Fitting a helical minibinder to A7UA95

A tryptophan, flanked by phenylalanines, stands near one end of a largely helical site on the target, the protein with UniProt accession A7UA95. The binder is a 95-residue minibinder. All structures and outcomes here are computed predictions, unverified by measurement.

Target sequence: ASLSLLSISDLVPDLQFIFFWMSNAIEILYFIQQKSPAYMQTIELMDDKAGSKESLLSATISANEEAMTILEEVIMYTFQQCVYYITKTLYVVLPGLLDCNPFGTEPSSEQCRRAAGVCVCAVCVMPEAVRRVVSVFQTTSDLLQQYQVHSEIQSQMFAYLFFFTNVSLFNQLIDKGPARGWFQRSRVLQIQASVKILLDWAKGAGHNHLAQKFFAKFCSTVTILASPPQQLSQMSWKALCAEHPSLKPVQLHRILTQYQLMAELGPLPIWQPSSEDEAYIYRTVDLLESFENH

Starting binder: SLRKRAEELIRKAQELLEKVEELIREAEEKGAPEEVEELLKEAEELAQAAKFLARLALIALERGDPEFARLLLEAAKILLDLAEELIKEAERLLE

Structure prediction before any mutation:
């Protein structure tokens, strides 16, 4: 696939068209589901001496079922097309959340570090990289509302977008974090502040529950990495697993290893995985998450 | 071509809608049973939906999305075929 930068604004005409198709397909499906059975019931209750009523009812049932099947395929297809275009853009802009260090002097970087240390995201200046990500979510929300897409489909779309964000950021952090210095405490606090801005958007847009559910792995990772050493070193492996159920044991183990390196801590006995988790960790080769199997 | 197919379905839908209008007038003149009017009303709604889907397919083709256009045309054809069946039954009942 092309790695050329795509702004979400460049895709709006295509997305408007797809949402228009989706919305109309849903309306027709609703018509068939809700109104057509009433007509069939009326036919069933009428006298029929010649038996032609049974043939008409059979034809109507068959056509309705076939049309509904095709319309469900249309809705699925349009949903997948929307997600494809949106996530293509999101894939390009998400890494900036981890690497939002404007070129030049320290003022913008130091400003972010100071804000993240106090965790006052409501007063944080939104870095351009965060603005680009929020713009994708906001534009998606605006389009879904403009075309009056059913709330269940809106929820499914945002669930997937938070899942995609979660996987993208988690994989980037785990894979590239050591080389990029993303595990340094000042950097983690900046990342935490950036994530807070996105979560605040999600809450204001009415999607807090979806963000909490589908963005959990990355958020847990950042929470652990942002914890002060005095606090984190007092939490056992079992307590950390219970606190962060979204993390697989192999993932938690890797995160704690990176934390130990960053904080210059030696191995801590309290962080030794349980015997069951240790066996799982040795069996599991898959540290990263898949974008396409969820 | 998919454009020709869309145009054919739009034309067919328009023909069925004209036929429905004619049959509604005939049913009113003859004082036909209520079930004839119900069949014709359903057929009209289905034909209008089919025409709308076929017009969306033309828009999809204009934007270079023939796969989506094909799906819209399949749905349009199914709805139009049902509308035609209802019209045929209404005609039978008017005889």
């Amino acid at each position: 696939a092309s790695l050329s930068l795509l702004s979400i604004s460049d895709l709006v005409p295509d997305l408007q068209f797809i949402f228009f198709w989706m919305s109309n397909a849903i309306e027709i499906l609703y018509f068939i589901q809700q109104k057509s059975p009433a007509y069939m019931q009326t036919i069933e209750l009428m006298d029929d001496k010649a038996g032609s009523k049974e043939s008409l009812l059979s034809a109507t049932i068959s056509a309705n079922e076939e049309a509904m099947t095709i319309l469900e395929e249309v809705i699925m297809y349009t949903f997948q097309q929307c997600v494809y275009y949106i996530t293509k853009t999101l894939y390009v802009v998400l890494p900036g959340l981890l690497d939002c260090n404007p070129f030049g002097t320290e003022p913008s970087s130091e400003q972010c570090r100071r804000a993240a240390g106090v965790c006052v995201c409501a007063v944080c200046v939104m870095p351009e990289a965060v603005r680009r990500v929020v713009s994708v979510f906001q534009t998606t929300s605006d389009l879904l509302q403009q075309y009056q897409v059913h709330s269940e489909i809106q929820s499914q779309m945002f669930a997937y977008l938070f899942f995609f964000t979660n996987v993208s950021l988690f994989n980037q952090l785990i894979d590239k974090g050591p080389a990029r210095g993303w595990f340094q405490r000042s950097r983690v606090l900046q990342i935490q502040a950036s994530v807070k801005i996105l979560l605040d958007w999600a809450k204001g847009a009415g999607h807090n529950h979806l963000a909490q559910k589908f963005f959990a792995k990355f958020c847990s990772t950042v929470t652990i990495l942002a914890s002060p050493p005095q606090q984190l070193s007092q939490m056992s492996w079992k307590a950390l697993c219970a606190e962060h159920p979204s993390l697989k044991p192999v993932q938690l183990h890797r995160i704690l290893t990176q934390y130990q390196l960053m904080a210059e801590l030696g191995p801590l006995p309290i962080w030794q995985p349980s015997s069951e988790d240790e066996a799982y960790i040795y069996r599991t080769v898959d540290l990263l998450e898949s974008f396409e199997n969820h | 071509s998919l454009r020709k197919r869309a145009e054919e379905l739009i034309r067919k839908a328009q023909e069925l809608l004209e036929k429905v209008e004619e049959l509604i007038r005939e049913a009113e003149e003859k004082g036909a049973p209520e079930e004839v009017e119900e069949l014709l009303k359903e057929a009209e709604e289905l034909a209008q939906a089919a025409k709308f889907l076929a017009r969306l397919a033309l828009i999809a083709l204009e934007r270079g999305d023939p796969e989506f256009a094909r799906l819209l045309l399949e749905a349009a054809k199914i709805l139009l075929d049902l509308a035609e069946e209802l019209i045929k039954e209404a005609e039978r009942l008017l005889e």

Each mutant is made from, and compared with, the best design so far, called the working design. Changes are always to the binder.

Problem. Determine whether predicted binding rises after F68L, in helix 3. The starting design has no reliable placement on the target, so the contacts of F68 are unknown.

Solution. Yes, it is predicted to rise greatly, and this becomes the working design. L68 nestles among target W21, V74 and Y77. Leucine probably fits this hydrophobic patch where a larger, rigid ring cannot.

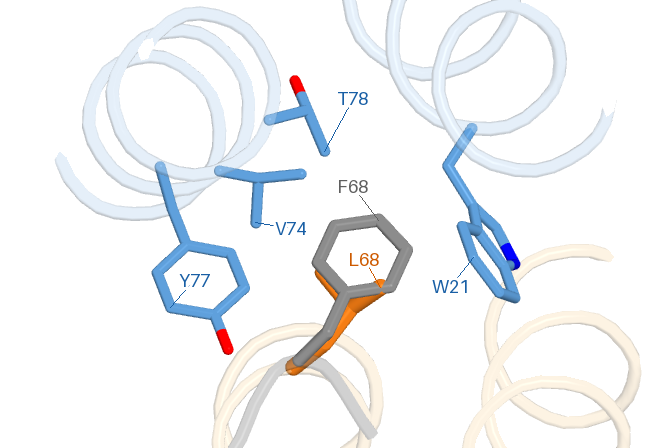
F68L beside target W21, V74, Y77 and T78, with the old side chain gray, the new one orange and target residues blue. In every panel, a dashed line is a polar contact in that particular model; the text follows the consensus of the predictions, so the two can differ.

Problem. In helix 2, F52 rests against target N24. Does the F52W mutant hold on to the target more tightly?

Solution. Seemingly not; its modelled grip stays similar, and F52 remains. W52 hydrogen-bonds to target N24 and reaches I28, but contacts lost elsewhere, including a hydrogen bond to target W21, may offset this.

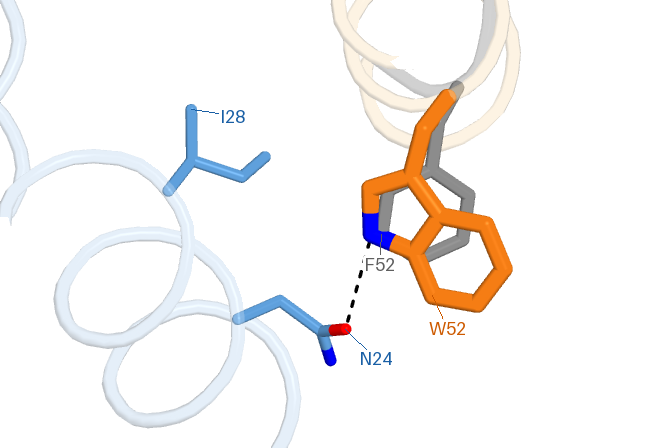
F52W with target N24 and I28.

Problem. E85, in helix 3, grazes target L56 and A59. Hypothetically, would E85R make binding worse or better?

Solution. Neither, by prediction, so E85 stays. R85 hydrogen-bonds to target S55 and meets A59, but this position seems too peripheral to matter.

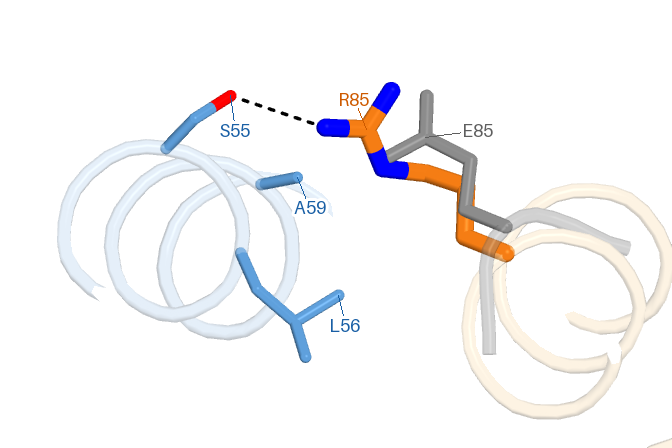
E85R with target S55, L56 and A59.

Problem. L82, in helix 3, lies against target T60 and A63. Is binding preserved, improved or reduced following L82I?

Solution. Predicted binding is reduced, and L82 stays. I82 keeps target A63 but trades T60 for Y39 and N64, while binder L79 and L86 lose their contacts with target A67 and L56. Isoleucine branches closer to the backbone, which may disturb how the helix sits.

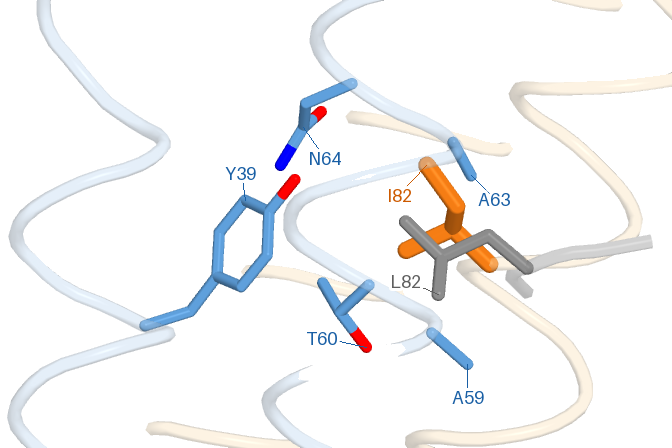
L82I with target Y39, T60, A63 and N64.

Problem. E74, in helix 3, only brushes target I70. Is binding worse or better with E74R?

Solution. Slightly better, as computed, and the change joins the working design. R74 leans more fully on target I70. Its long side chain may cover that greasy surface, and its charge may suit nearby target E73, although no salt bridge appears.

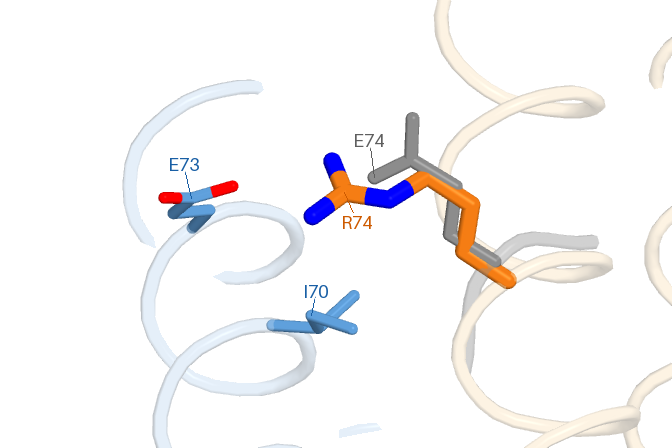
E74R with target I70 and E73.

Problem. In helix 3, R74 now rests on target I70, and E85 skims target L56. How would R74E/E85L change the binder's engagement?

Solution. It leaves predicted engagement about unchanged, and neither change is kept. E74 still meets target I70, and L85 settles against target L56. Either the leucine offsets the loss of arginine, or both effects are too small to show.

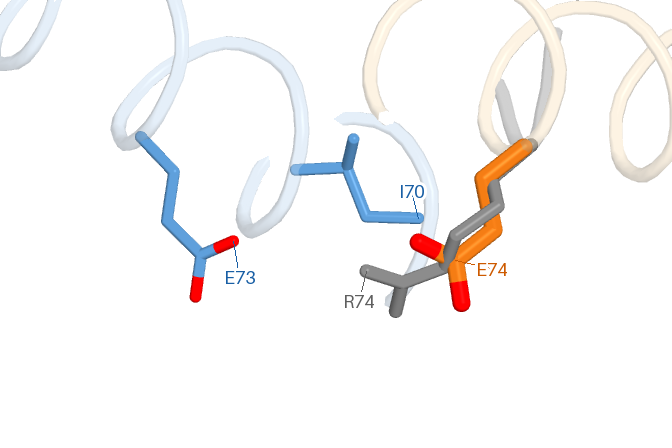
R74E with target I70 and E73.

Problem. Determine whether predicted binding rises after L58E/L82I/E85L. L58, in helix 2, has no lasting target contact, L82 touches target T60 and A63, and E85 grazes target L56.

Solution. No, it is predicted to fall, and the mutant is dropped. E58 finds no steady partner, L85 makes only glancing contacts, and I82 again exchanges target T60 for Y39. Binder K41 also nears the like-charged target K35. L82I is the likeliest cause, given its effect alone, though the others may contribute.

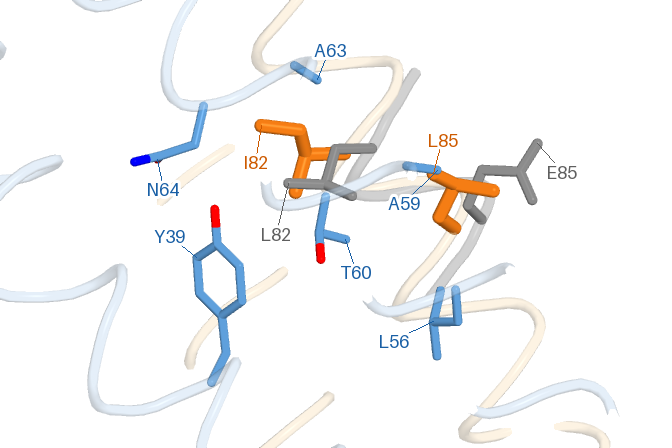
L82I/E85L with target Y39, L56, A59, T60 and A63.

Problem. I59, in helix 2, touches target F17, F20 and W21, while R74 touches target I70. Does the I59W/R74E mutant hold on more tightly?

Solution. Seemingly not; its computed grip stays similar, and the working design stands. W59 keeps target F20 and W21 but loses F17, and E74 scarcely reaches I70. Extra bulk appears to offer little at this aromatic cluster, though the pairing could hide a small effect.

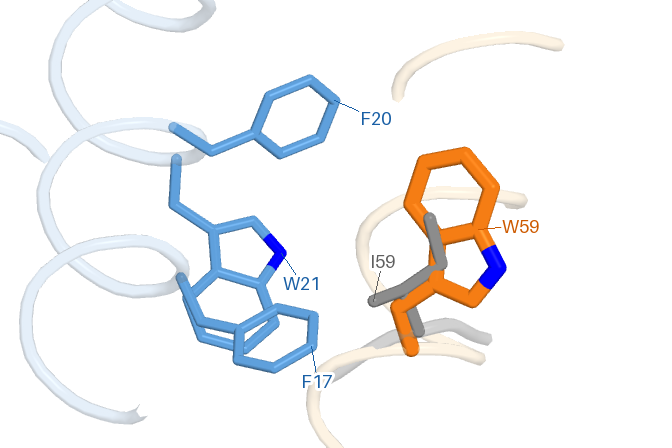
I59W with target F17, F20 and W21.

Problem. E42, in helix 2, contacts target Y39 and hydrogen-bonds to target T42. Hypothetically, would E42Y make binding worse or better?

Solution. Neither better nor worse in the model, so the mutant is set aside. Y42 keeps target Y39, reaches T60 and hydrogen-bonds to N64, but gives up T42. The exchange looks roughly even.

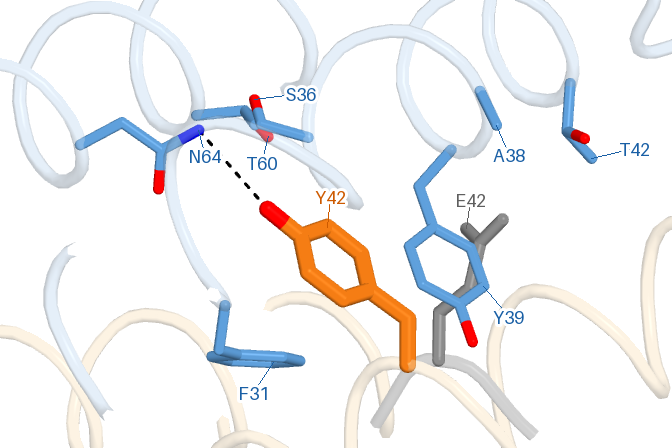
E42Y with target Y39, T42, T60 and N64.

Problem. Along helix 3, L72 touches target V74, R74 touches target I70, and L79 touches target I32 and A67. Is binding preserved, improved or reduced following L72M/R74E/L79I?

Solution. Reduced, by prediction, and nothing is carried forward. The changed residues keep their partners, and M72 adds target W21, so local contacts do not explain the decline. Helix 2 loses the hydrogen bond from E45 to target Y39, perhaps reflecting a wider shift, but no single change can be blamed.

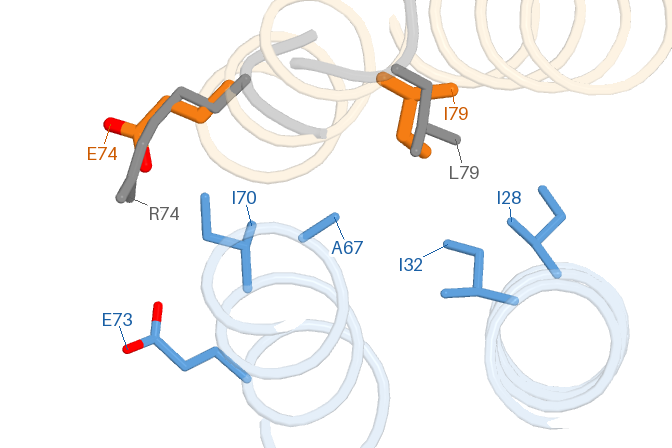
R74E/L79I with target I32, A67, I70 and E73.

Problem. In helix 2, E42 contacts target Y39 and T42, and F52 lies against target N24 and I28. Is binding worse or better with E42Y/F52K?

Solution. Predicted binding is slightly better, and both changes enter the working design. Y42 sits among target F31, Y39 and T60, hydrogen-bonding to S36 and N64. K52 keeps target N24 and forms a salt bridge with E27. Since E42Y alone makes little difference, lysine plausibly tips the balance, though whether it needs the tyrosine is untested.

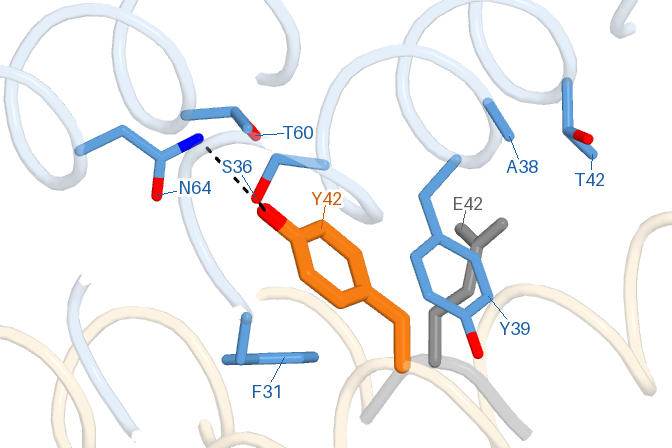
E42Y with target F31, S36, Y39, T60 and N64.

Problem. L53, in helix 2, touches target I28, and E85 brushes target L56 and A59. How would L53M/E85L change engagement?

Solution. It leaves modelled engagement about the same, and neither change is adopted. M53 retains target I28, and L85 again rests on target L56. Methionine probably just does the job leucine does.

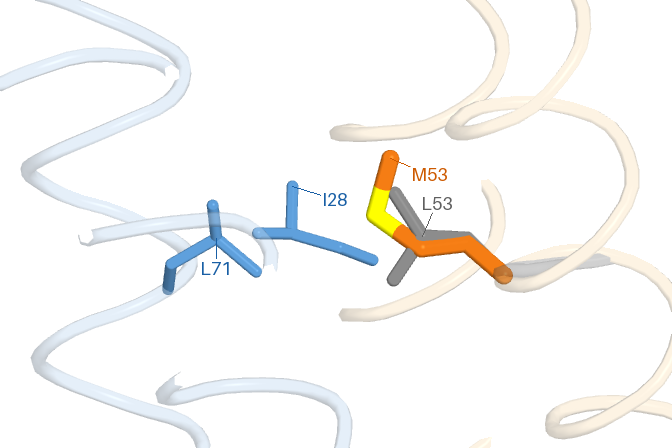
L53M with target I28 and L71.

Problem. Determine whether predicted binding rises after Y42E/K52Y/R74E. Y42 lies by target F31, Y39 and T60 and bonds to S36 and N64, K52 meets target N24 and E27, and R74 covers target I70.

Solution. No, predicted binding probably falls, and the working design stands. E42 returns to target Y39 and T42, Y52 hydrogen-bonds to target N24 and touches I28, and E74 only skims target I70. Losing both the tyrosine network at 42 and the salt bridge may be responsible, but the effects cannot be separated.

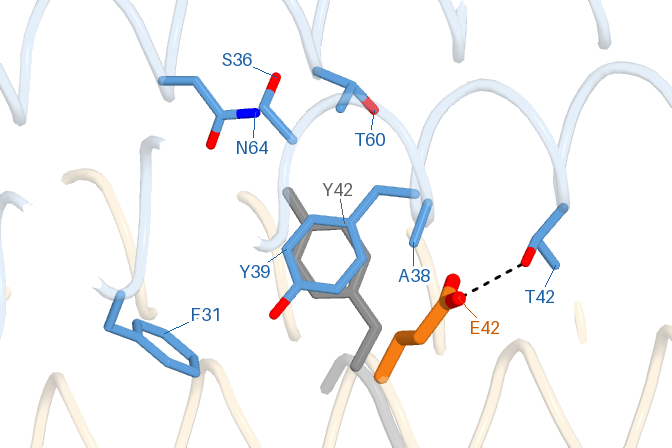
Y42E with target F31, S36, Y39, T42 and N64.

Problem. K41, in helix 2, lies along target Y39. Does the K41L mutant hold on more tightly?

Solution. Seemingly not; its expected grip stays similar, and K41 remains. L41 hardly reaches target Y39. Elsewhere, target D48 gains a salt bridge with binder R92 but also nears the like-charged binder E89, effects that may cancel.

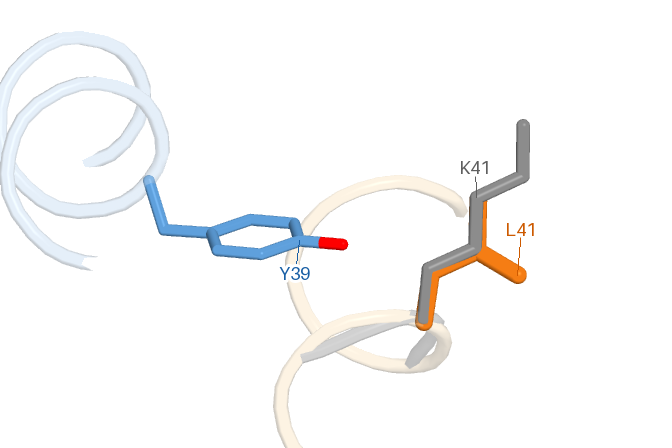
K41L with target Y39.

The best design overall carries E42Y/F52K/F68L/E74R. It is predicted to bind far better than the start, with a confidently modelled interface.

Final binder: SLRKRAEELIRKAQELLEKVEELIREAEEKGAPEEVEELLKYAEELAQAAKKLARLALIALERGDPELARLLLRAAKILLDLAEELIKEAERLLE

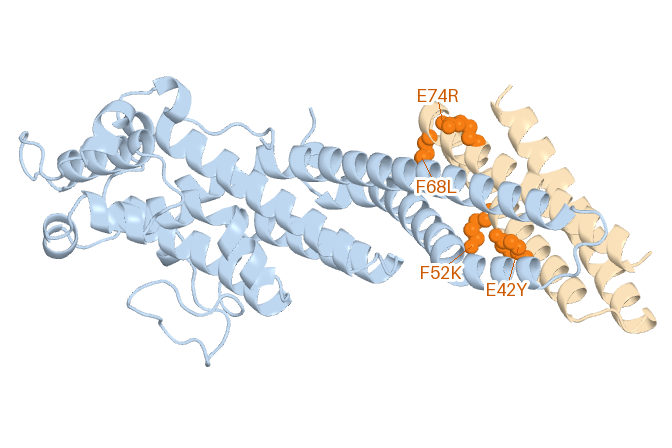
The whole final complex, with the target pale blue, the binder pale orange and side chains that differ from the start as orange spheres.

Above all, the predictions favor leucine over phenylalanine at binder position 68, against target W21, V74 and Y77. Binder L56, I59, A60 and R63 also surround that tryptophan, and L71, L72, I78, L79 and L82 extend the hydrophobic contact along helix 3. Smaller preferences are for arginine at 74, over target I70, and for tyrosine at 42, bonding to target S36 and N64, together with lysine at 52, opposite target E27.

The predictions argue against isoleucine at 82, against L72M/R74E/L79I as a set, and probably against giving up Y42, K52 and R74 together. Mutants with tryptophan at 52 or 59, or with the substitutions tried at 41, 53 and 85, bring no predicted gain: this target appears to reward side chains that fit more than added bulk.